Antibody Fv substitutions against a bacterial AsnC family transcriptional regulator

The target was a bacterial AsnC family transcriptional regulator, possibly a single domain of it.

Target sequence: MAISAYALVRISPNKVKTVVQEARKIPGVKVVHPVTGPYDAIIYLEAADMKELGKVILAEIHGLDGVIDTTTCLVVEYD

Starting Fv, numbered sequentially along each chain: VH: QVQLVESGPGRVKPSQTLSLTCTVSGDSSTSKRLAYNWIRQPAGKELEWIGRIYLSELTAYNPSLKSRVTISVDRSKNEFSLTLNSVTAADTAVYFCGRLDRLTYKDYWGQGTLVTVSS VL: AIQMTQSPSTLSASVGDRVTITCRASQDIYDLLAWYQQKPGKAPKLLIYDADNLASGVPTRFSGSGSGTEFTLTISSLQPDDFASYYCQQELGTLTFGRGTKVEIK

Computed backbone of the complex, before any changes:
Amino acid sequence: MAISAYALVRISPNKVKTVVQEARKIPGVKVVHPVTGPYDAIIYLEAADMKELGKVILAEIHGLDGVIDTTTCLVVEYD
Amino acid sequence: QVQLVESGPGRVKPSQTLSLTCTVSGDSSTSKRLAYNWIRQPAGKELEWIGRIYLSELTAYNPSLKSRVTISVDRSKNEFSLTLNSVTAADTAVYFCGRLDRLTYKDYWGQGTLVTVSS
Amino acid sequence: AIQMTQSPSTLSASVGDRVTITCRASQDIYDLLAWYQQKPGKAPKLLIYDADNLASGVPTRFSGSGSGTEFTLTISSLQPDDFASYYCQQELGTLTFGRGTKVEIK
């Protein structure tokens, strides 16, 4: 069963465009929007399981040059 | 500095499995964000991306090949491999391995190896 | 899957000509497009990344432009070394190459 999540990302000044472009290349990253507010980008993710999400996809995002921190919000299904 | 070399059999029979290895030397970068790719080109035709693997083992595959392809990495040997199942004559091509990333703004490609699928 | 439509398929030109090659994506790929040069029997060589950035060691007569779905590679003054095939490549999540443009001597 696939997992959907949002990553709320804080990015160093002058690195927002680069982080957004590189994040879009990561498999599992479906949408990347630079935003205003307390975060610099919001990323929509899909993964096959929790291991792929946490250990691989989020590690790839966190490892991008300029990423200060990430906050992950799992999508919950009520239906 | 970074060099990639493809190796494997030059001929594979129809319905069998194609297996190739790419050996990476000049290992100056060990970032898990680096991705290694397999690309192929049939004679006189366009380039076709097969898939890639990150050192983190995250993979992505061409949707048209996904059911038949596996890419893996052996970090202890600085190798990554391609397995393509159930080959046909349509899989005859020059196969390239490559490090196609933007961390260094350089691509590194192997020289390519011809794989012929025939009886 | 994202399709890349590249035109023209073949282009005849003389040394000194301005050459323009176009590439269209089937959906918005932002500026995640690269251009490659390939000569027979050789691996492709990166020319342009992220639509308009010149790769290291590539002559300044090469330039790229565009975003979204429409992209252009321009060679301002064609040189003898530039007779080759050219491919665009999108990088949104996966990779897709265009069918290529062969630039030949007129």
């Amino acid at each position: 069963m696939a997992i959907s999540a949002y990553a709320l990302v804080r990015i160093s000044p002058n690195k927002v465009k680069t982080v957004v472009q590189e994040a879009r290349k990561i498999p599992g990253v479906k949408v990347v929007h630079p935003v205003t507010g307390p975060y610099d980008a919001i990323i929509y993710l899909e993964a096959a399981d929790m291991k792929e999400l946490g250990k691989v996809i989020l590690a790839e995002i966190h490892g991008l040059d300029g990423v200060i921190d990430t906050t992950t919000c799992l999508v919950v299904e009520y239906d | 500095q970074v060099q990639l070399v493809e190796s494997g059999p030059g001929r594979v029979k129809p319905s069998q499995t194609l297996s190739l290895t790419c050996t990476v030397s000049g290992d100056s970068s060990t970032s898990k964000r680096l991705a290694y790719n397999w690309i192929r080109q049939p004679a006189g035709k366009e380039l076709e991306w097969i898939g890639r693997i990150y050192l983190s083992e995250l993979t992505a595959y061409n949707p048209s090949l996904k059911s038949r392809v596996t890419i893996s990495v052996d970090r202890s040997k600085n190798e990554f491999s391609l397995t393509l199942n159930s080959v046909t004559a349509a899989d005859t091509a020059v196969y390239f391995c490559g490090r196609l990333d933007r961390l260094t703004y350089k691509d590194y490609w192997g020289q390519g190896t011809l794989v012929t699928v025939s009886s | 899957a994202i399709q890349m439509t590249q035109s023209p398929s073949t282009l005849s030109a003389s040394v000194g000509d301005r050459v323009t090659i176009t590439c269209r994506a089937s959906q918005d790929i932002y500026d995640l497009l690269a251009w490659y040069q390939q000569k027979p029997g050789k691996a492709p060589k990166l020319l342009i990344y992220d639509a308009d950035n010149l790769a290291s060691g590539v002559p300044t007569r090469f330039s790229g432009s565009g975003s979204g779905t429409e992209f252009t590679l321009t060679i301002s003054s064609l040189q003898p070394d530039d007779f080759a095939s050219y491919y665009c490549q999108q990088e949104l999540g996966t990779l897709t190459f265009g069918r290529g443009t062969k630039v030949e001597i007129k």

All structures and binding effects described here were predicted by computation, and none was measured in a laboratory.

The first mutant carried heavy A60W, in CDR-H2, where the alanine had rested against target Pro27. Predicted binding was much weaker, and the complex could not be modelled reliably. The space beside the proline probably had room for a methyl group but not an indole ring.

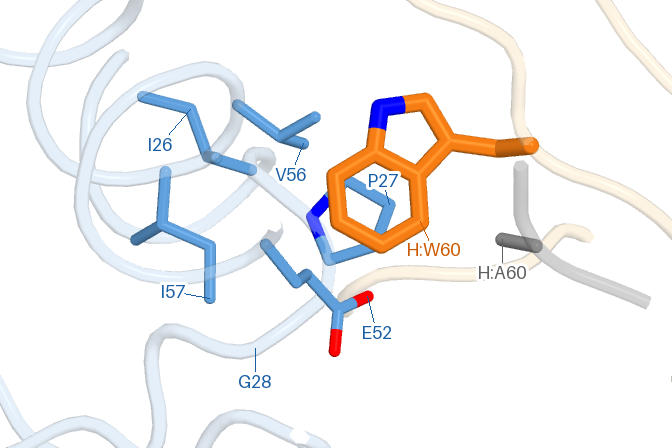
Heavy A60W near target Pro27 and Val56, with the old side chain gray, the new one orange and target residues blue. In every panel, a dashed line is a polar contact in that particular model; the text follows the consensus of the predictions, so the two can differ.

Heavy Y54G/S56I was combined with light D31A/D50P. Heavy Tyr54 had packed against target Pro27 and Glu60, and heavy Ser56 had hydrogen-bonded to Glu60. Light Asp31 had hydrogen-bonded to target Gln21, while light Asp50 had formed a salt bridge with Lys25, close to the like-charged Glu22. This mutant ranked far lower, with no dependable placement on the target. Both chains had given up polar groups, so no single substitution could be blamed.

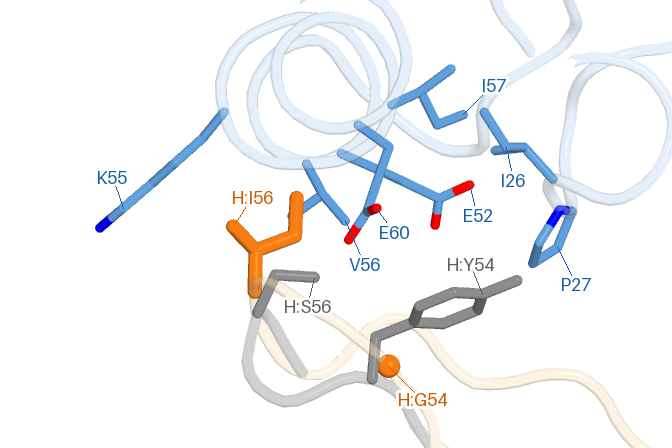
Heavy Y54G/S56I overlaid on the parent pose, near target Pro27 and Glu60.

Light G93W replaced a CDR-L3 glycine whose backbone had hydrogen-bonded to that of target Arg24. The modelled interaction became much weaker, and the docking was uncertain. Such a bond requires a close approach, which a bulky side chain may have prevented.

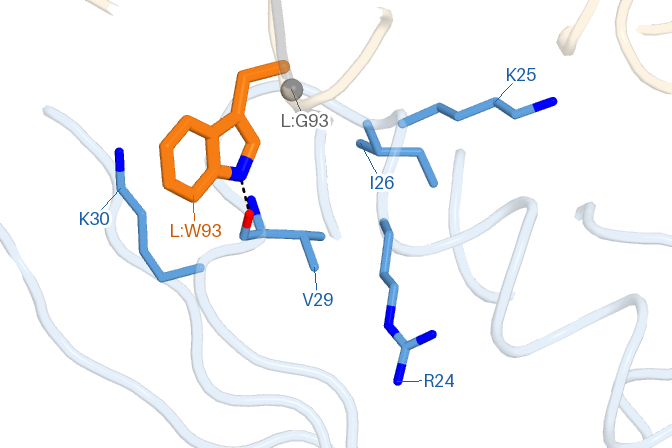
Light G93W near target Arg24 and Lys25.

Heavy Leu58, in CDR-H2, had lain against target Pro27 and Val56. With L58Y, predicted affinity fell sharply and no clear binding mode emerged. This nonpolar patch seemed to suit a branched aliphatic chain better than a longer, flat ring.

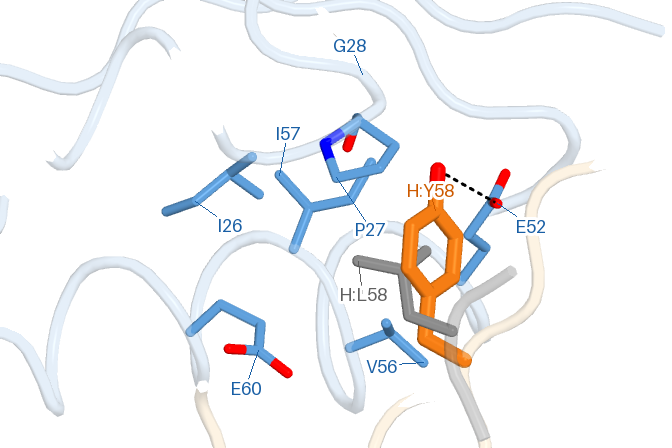
Heavy L58Y near target Pro27 and Val56.

Light L32R altered a CDR-L1 leucine that had packed against target Arg24 and Lys25. It came out far behind in the prediction, without a trustworthy pose. Leucine could cover the hydrocarbon stems of those basic residues, whereas arginine probably brought repulsion.

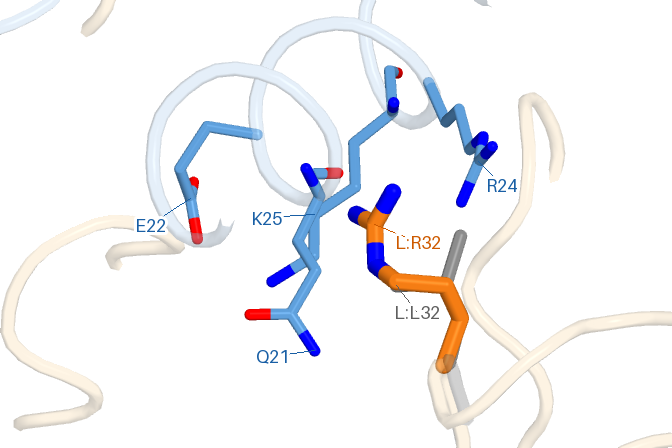
Light L32R overlaid on the parent pose, near target Arg24 and Lys25.

Light D50Q changed the CDR-L2 aspartate that had paired with target Lys25 beside Glu22. Predicted binding weakened greatly, and the model could not settle on a complex. Glutamine is both neutral and longer, so this result alone could not separate charge from fit.

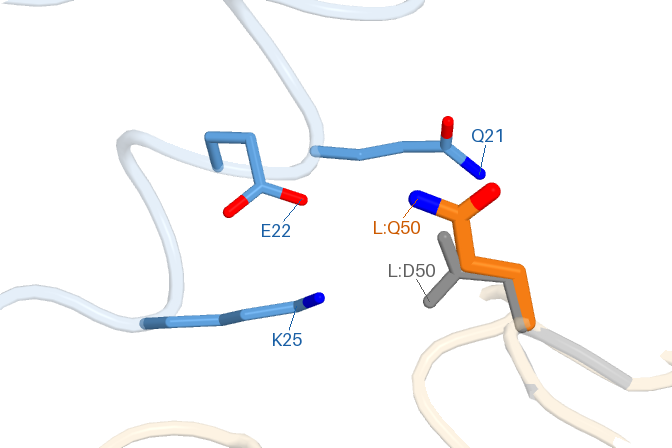
Light D50Q overlaid on the parent pose, near target Gln21, Glu22 and Lys25.

Another mutant joined heavy Y54E/L58V/R102V with light L32F. Heavy Tyr54 and Leu58 had shared target Pro27, heavy Arg102 in CDR-H3 had only grazed Glu22 and Lys25, and light Leu32 had covered Arg24 and Lys25. The combination ranked much lower and gave no reliable geometry. An acid placed near target Glu60 and reshaped packing on both chains were plausible, inseparable causes.

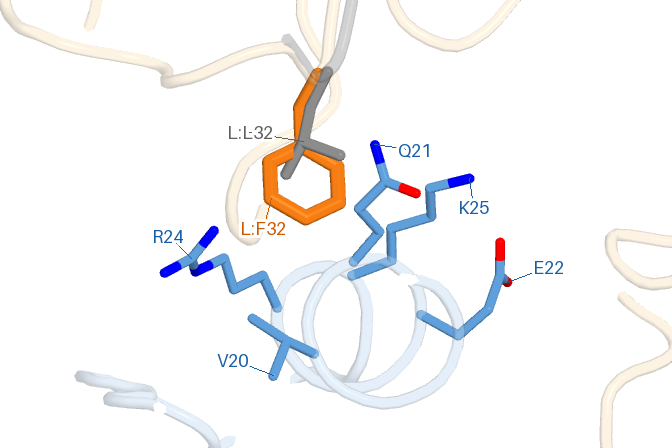
Light L32F overlaid on the parent pose, near target Gln21, Arg24 and Lys25.

Heavy Y54I, made alone, removed the ring that had lain across target Pro27 and Glu60. Predicted affinity was far lower, with the Fv's position left in doubt. Aromatic faces stack well on proline, and hydrophobicity alone was apparently no substitute.

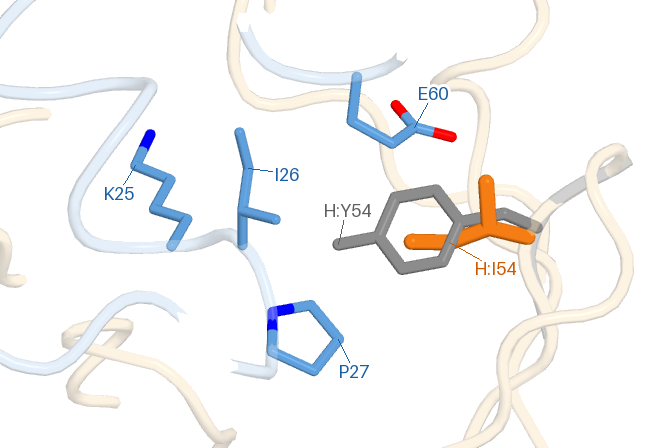
Heavy Y54I overlaid on the parent pose, near target Pro27 and Glu60.

Heavy T59R replaced a CDR-H2 threonine that had just brushed target Pro27. The ranking was essentially unchanged. The arginine lay near the like-charged target Lys55, while heavy Arg33 lost its packing on Gly63 and light Glu91 its salt bridge to Lys25. The contacts did not explain why this cost so little, and the parent sequence was retained.

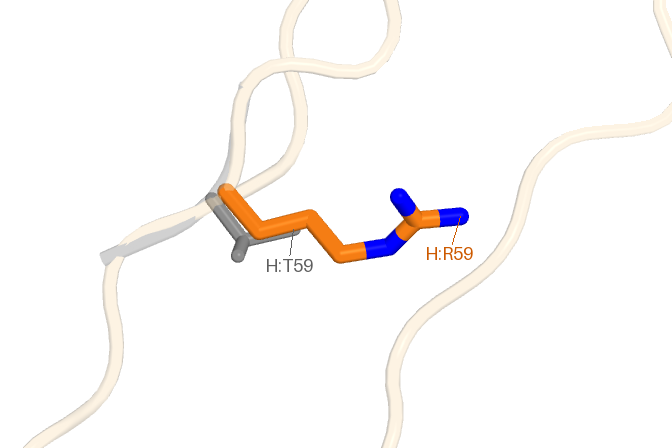
Heavy T59R, with no target residue close enough to be drawn.

Heavy L58F put phenylalanine in place of the leucine on target Pro27 and Val56. The modelled interaction was much weaker, and no credible pose was found. Since tyrosine had fared similarly, the ring itself was a likelier problem than the hydroxyl.

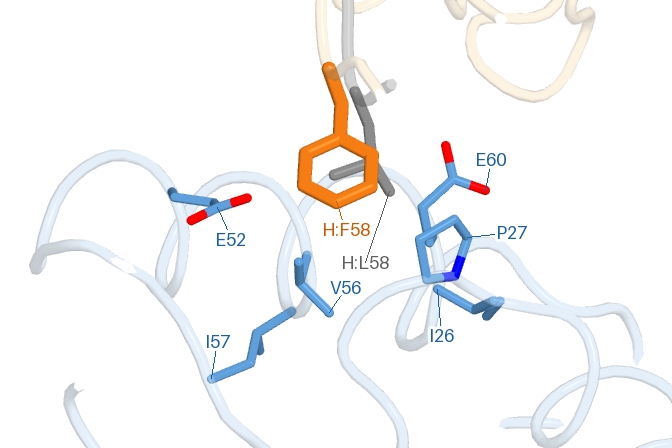
Heavy L58F near target Pro27 and Val56.

Heavy T30S/Y36W/L103I was paired with light L92K. None of the heavy residues had touched the target consistently, while light Leu92 in CDR-L3 had packed on Arg24. The mutant came out about level with the parent sequence and was not kept. The new heavy residues also made no lasting contact, and the lysine only skimmed target Arg24 and Lys30, suggesting that the leucine's packing was dispensable.

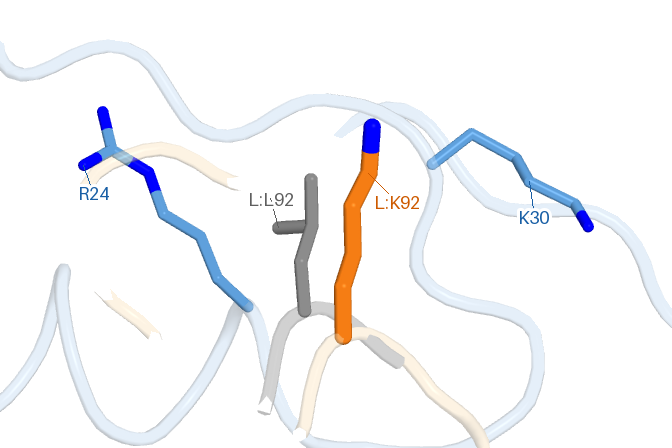
Light L92K near target Arg24 and Lys30.

Heavy R102L exchanged the CDR-H3 arginine that had made glancing contact with target Glu22 and Lys25. Predicted binding was much stronger, and this mutant became the parent sequence. The leucine itself scarcely reached Glu22, but heavy Tyr105 gained a hydrogen bond to target Lys25, while heavy Arg33 lost its packing on Gly63. The benefit was probably indirect: removing a positive charge with no firm partner may have made Lys25 easier to approach.

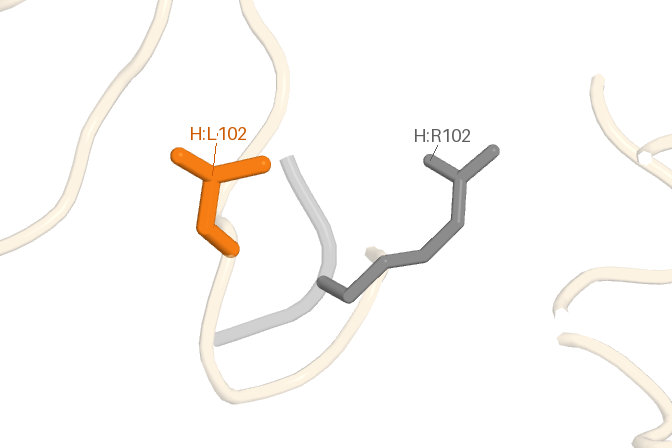
Heavy R102L with the old binder overlaid on the new pose, and no target residue close enough to be drawn.

Light L92W enlarged the leucine that had rested on target Arg24. It fell far behind the new parent in the prediction. The Fv adopted a different pose, with the tryptophan against target Met50, Leu53, Gly54, Leu58 and Thr72. The indole may have fitted the original site poorly, and its new hydrophobic contacts did not compensate.

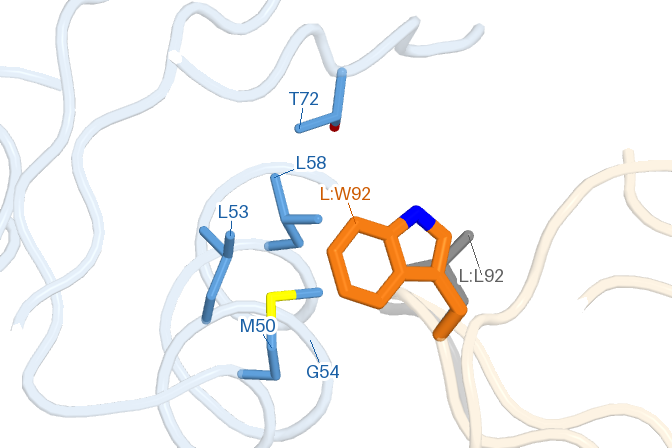
Light L92W near target Met50, Leu53 and Leu58, with the old binder overlaid on the new pose.

Heavy Y54F/L55N/S56N/E57G rewrote part of CDR-H2. Tyr54 had packed on target Pro27 and Glu60, Leu55 had had no regular partner, Ser56 had bonded to Glu60, and Glu57 had lightly touched Lys55. Predicted affinity dropped substantially. Heavy Phe54 nevertheless kept the packing, and heavy Asn56 hydrogen-bonded to both Glu60 and the backbone of target Val56. Heavy Asn55 and Gly57 stayed clear of the target, and heavy Leu58 lost contact with Lys55. These changes hardly explained so large a drop, though glycine may have loosened the loop.

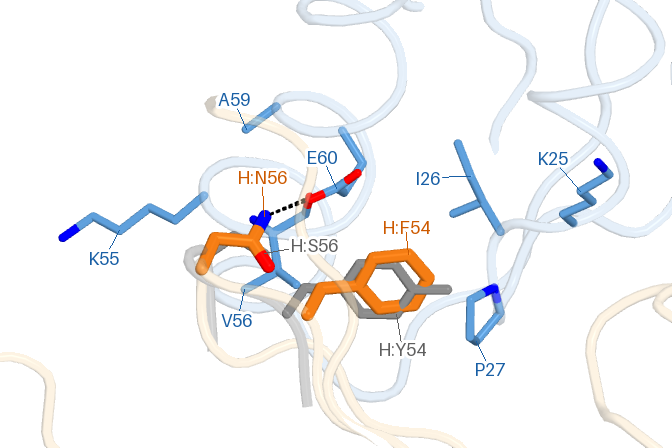
Heavy Y54F/S56N near target Pro27, Val56 and Glu60.

Heavy Y54R/S56G/L58F came with light D50E. In the parent, heavy Tyr54 and Ser56 had engaged target Glu60, with Tyr54 also on Pro27. Heavy Leu58 had touched target Pro27, Glu52, Lys55 and Val56, and light Asp50 had paired with Lys25. The mutant ranked far lower and could not be placed with confidence. L58F had already been unfavorable alone, but any of the others could have contributed.

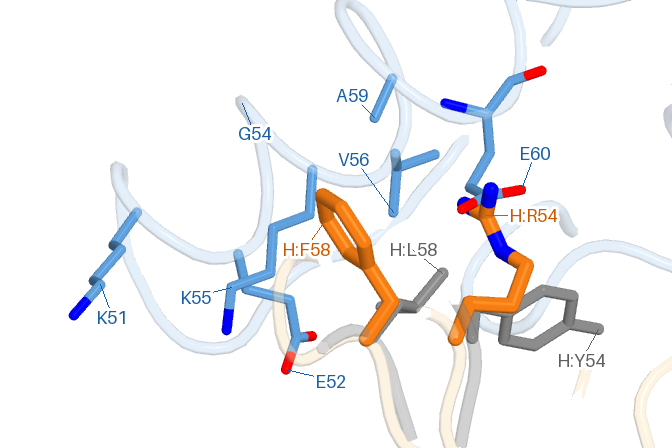
Heavy Y54R/L58F overlaid on the parent pose, near target Lys55, Val56 and Glu60.

Heavy L55S/L102R/D107E was combined with light D50N. Heavy Leu55 and Asp107 had lacked stable target contacts, heavy Leu102 had grazed Glu22, and light Asp50 had bridged to Lys25 beside Glu22. Predicted binding was stronger, and these substitutions were carried forward. Light Asn50 hydrogen-bonded to target Gln21, Glu22 and Lys25, and both it and light Asp31 packed on Gln21. The restored heavy Arg102 now formed a salt bridge with target Glu60. Heavy Arg33 gave up its own bridge to Glu60, instead bonding to the Gly63 backbone and packing on Asp65. Heavy Ser55 and Glu107 remained out of contact.

Asparagine may have relieved repulsion from Glu22 while keeping the short reach that glutamine exceeded, and the arginine had now found a partner. No substitution was isolated on this parent, however, so the credit belonged to the set.

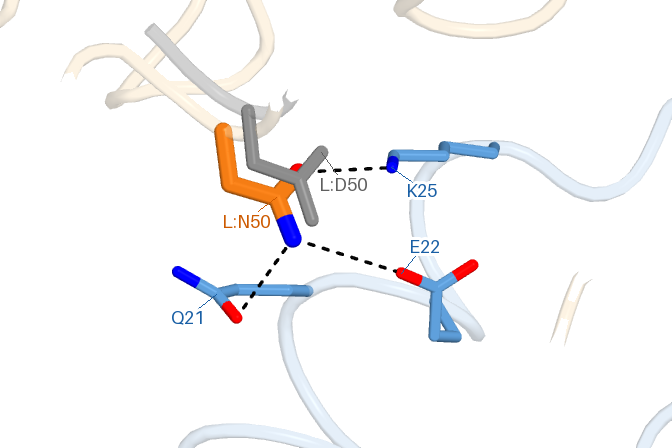
Light D50N near target Gln21, Glu22 and Lys25.

That mutant was the best overall, ranking far above the start with a confidently modelled interface. Because heavy position 102 had reverted, it differed from the start only by heavy L55S/D107E and light D50N.

Final Fv: VH: QVQLVESGPGRVKPSQTLSLTCTVSGDSSTSKRLAYNWIRQPAGKELEWIGRIYSSELTAYNPSLKSRVTISVDRSKNEFSLTLNSVTAADTAVYFCGRLDRLTYKEYWGQGTLVTVSS VL: AIQMTQSPSTLSASVGDRVTITCRASQDIYDLLAWYQQKPGKAPKLLIYNADNLASGVPTRFSGSGSGTEFTLTISSLQPDDFASYYCQQELGTLTFGRGTKVEIK

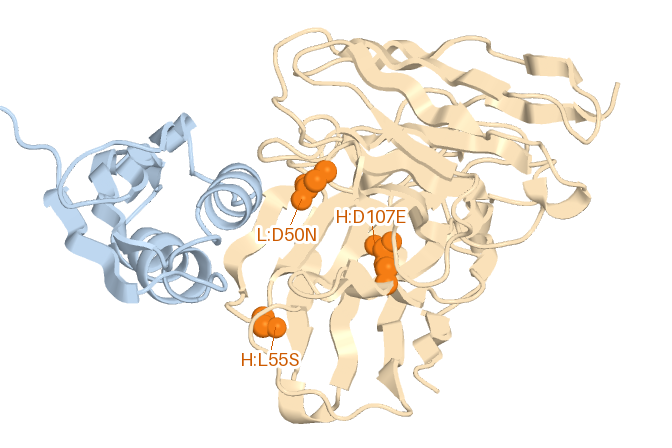
The final complex, with the target pale blue, the binder pale orange and side chains that differ from the start as orange spheres.

Around target Pro27, Val56 and Glu60, the predictions favored a closely fitted CDR-H2: tyrosine at heavy 54, leucine at 58 and a small residue at 60, with Ser56 donating a hydrogen bond. Target Glu60 and Asp65 were met by heavy Arg102 and Arg33, although leucine at 102 had done better when the arginine sat near Lys25.

Along target Gln21 to Lys25, the predictions favored leucine at light 32, glycine at light 93 and a short polar side chain at light 50, with asparagine in the best combination. Light Tyr30, Asp31 and Glu91 and heavy Tyr105 supplied further packing and polar partners. The choices to avoid were rings at heavy 58, isoleucine at heavy 54, arginine at light 32, glutamine at light 50, and tryptophan at heavy 60, light 92 or light 93.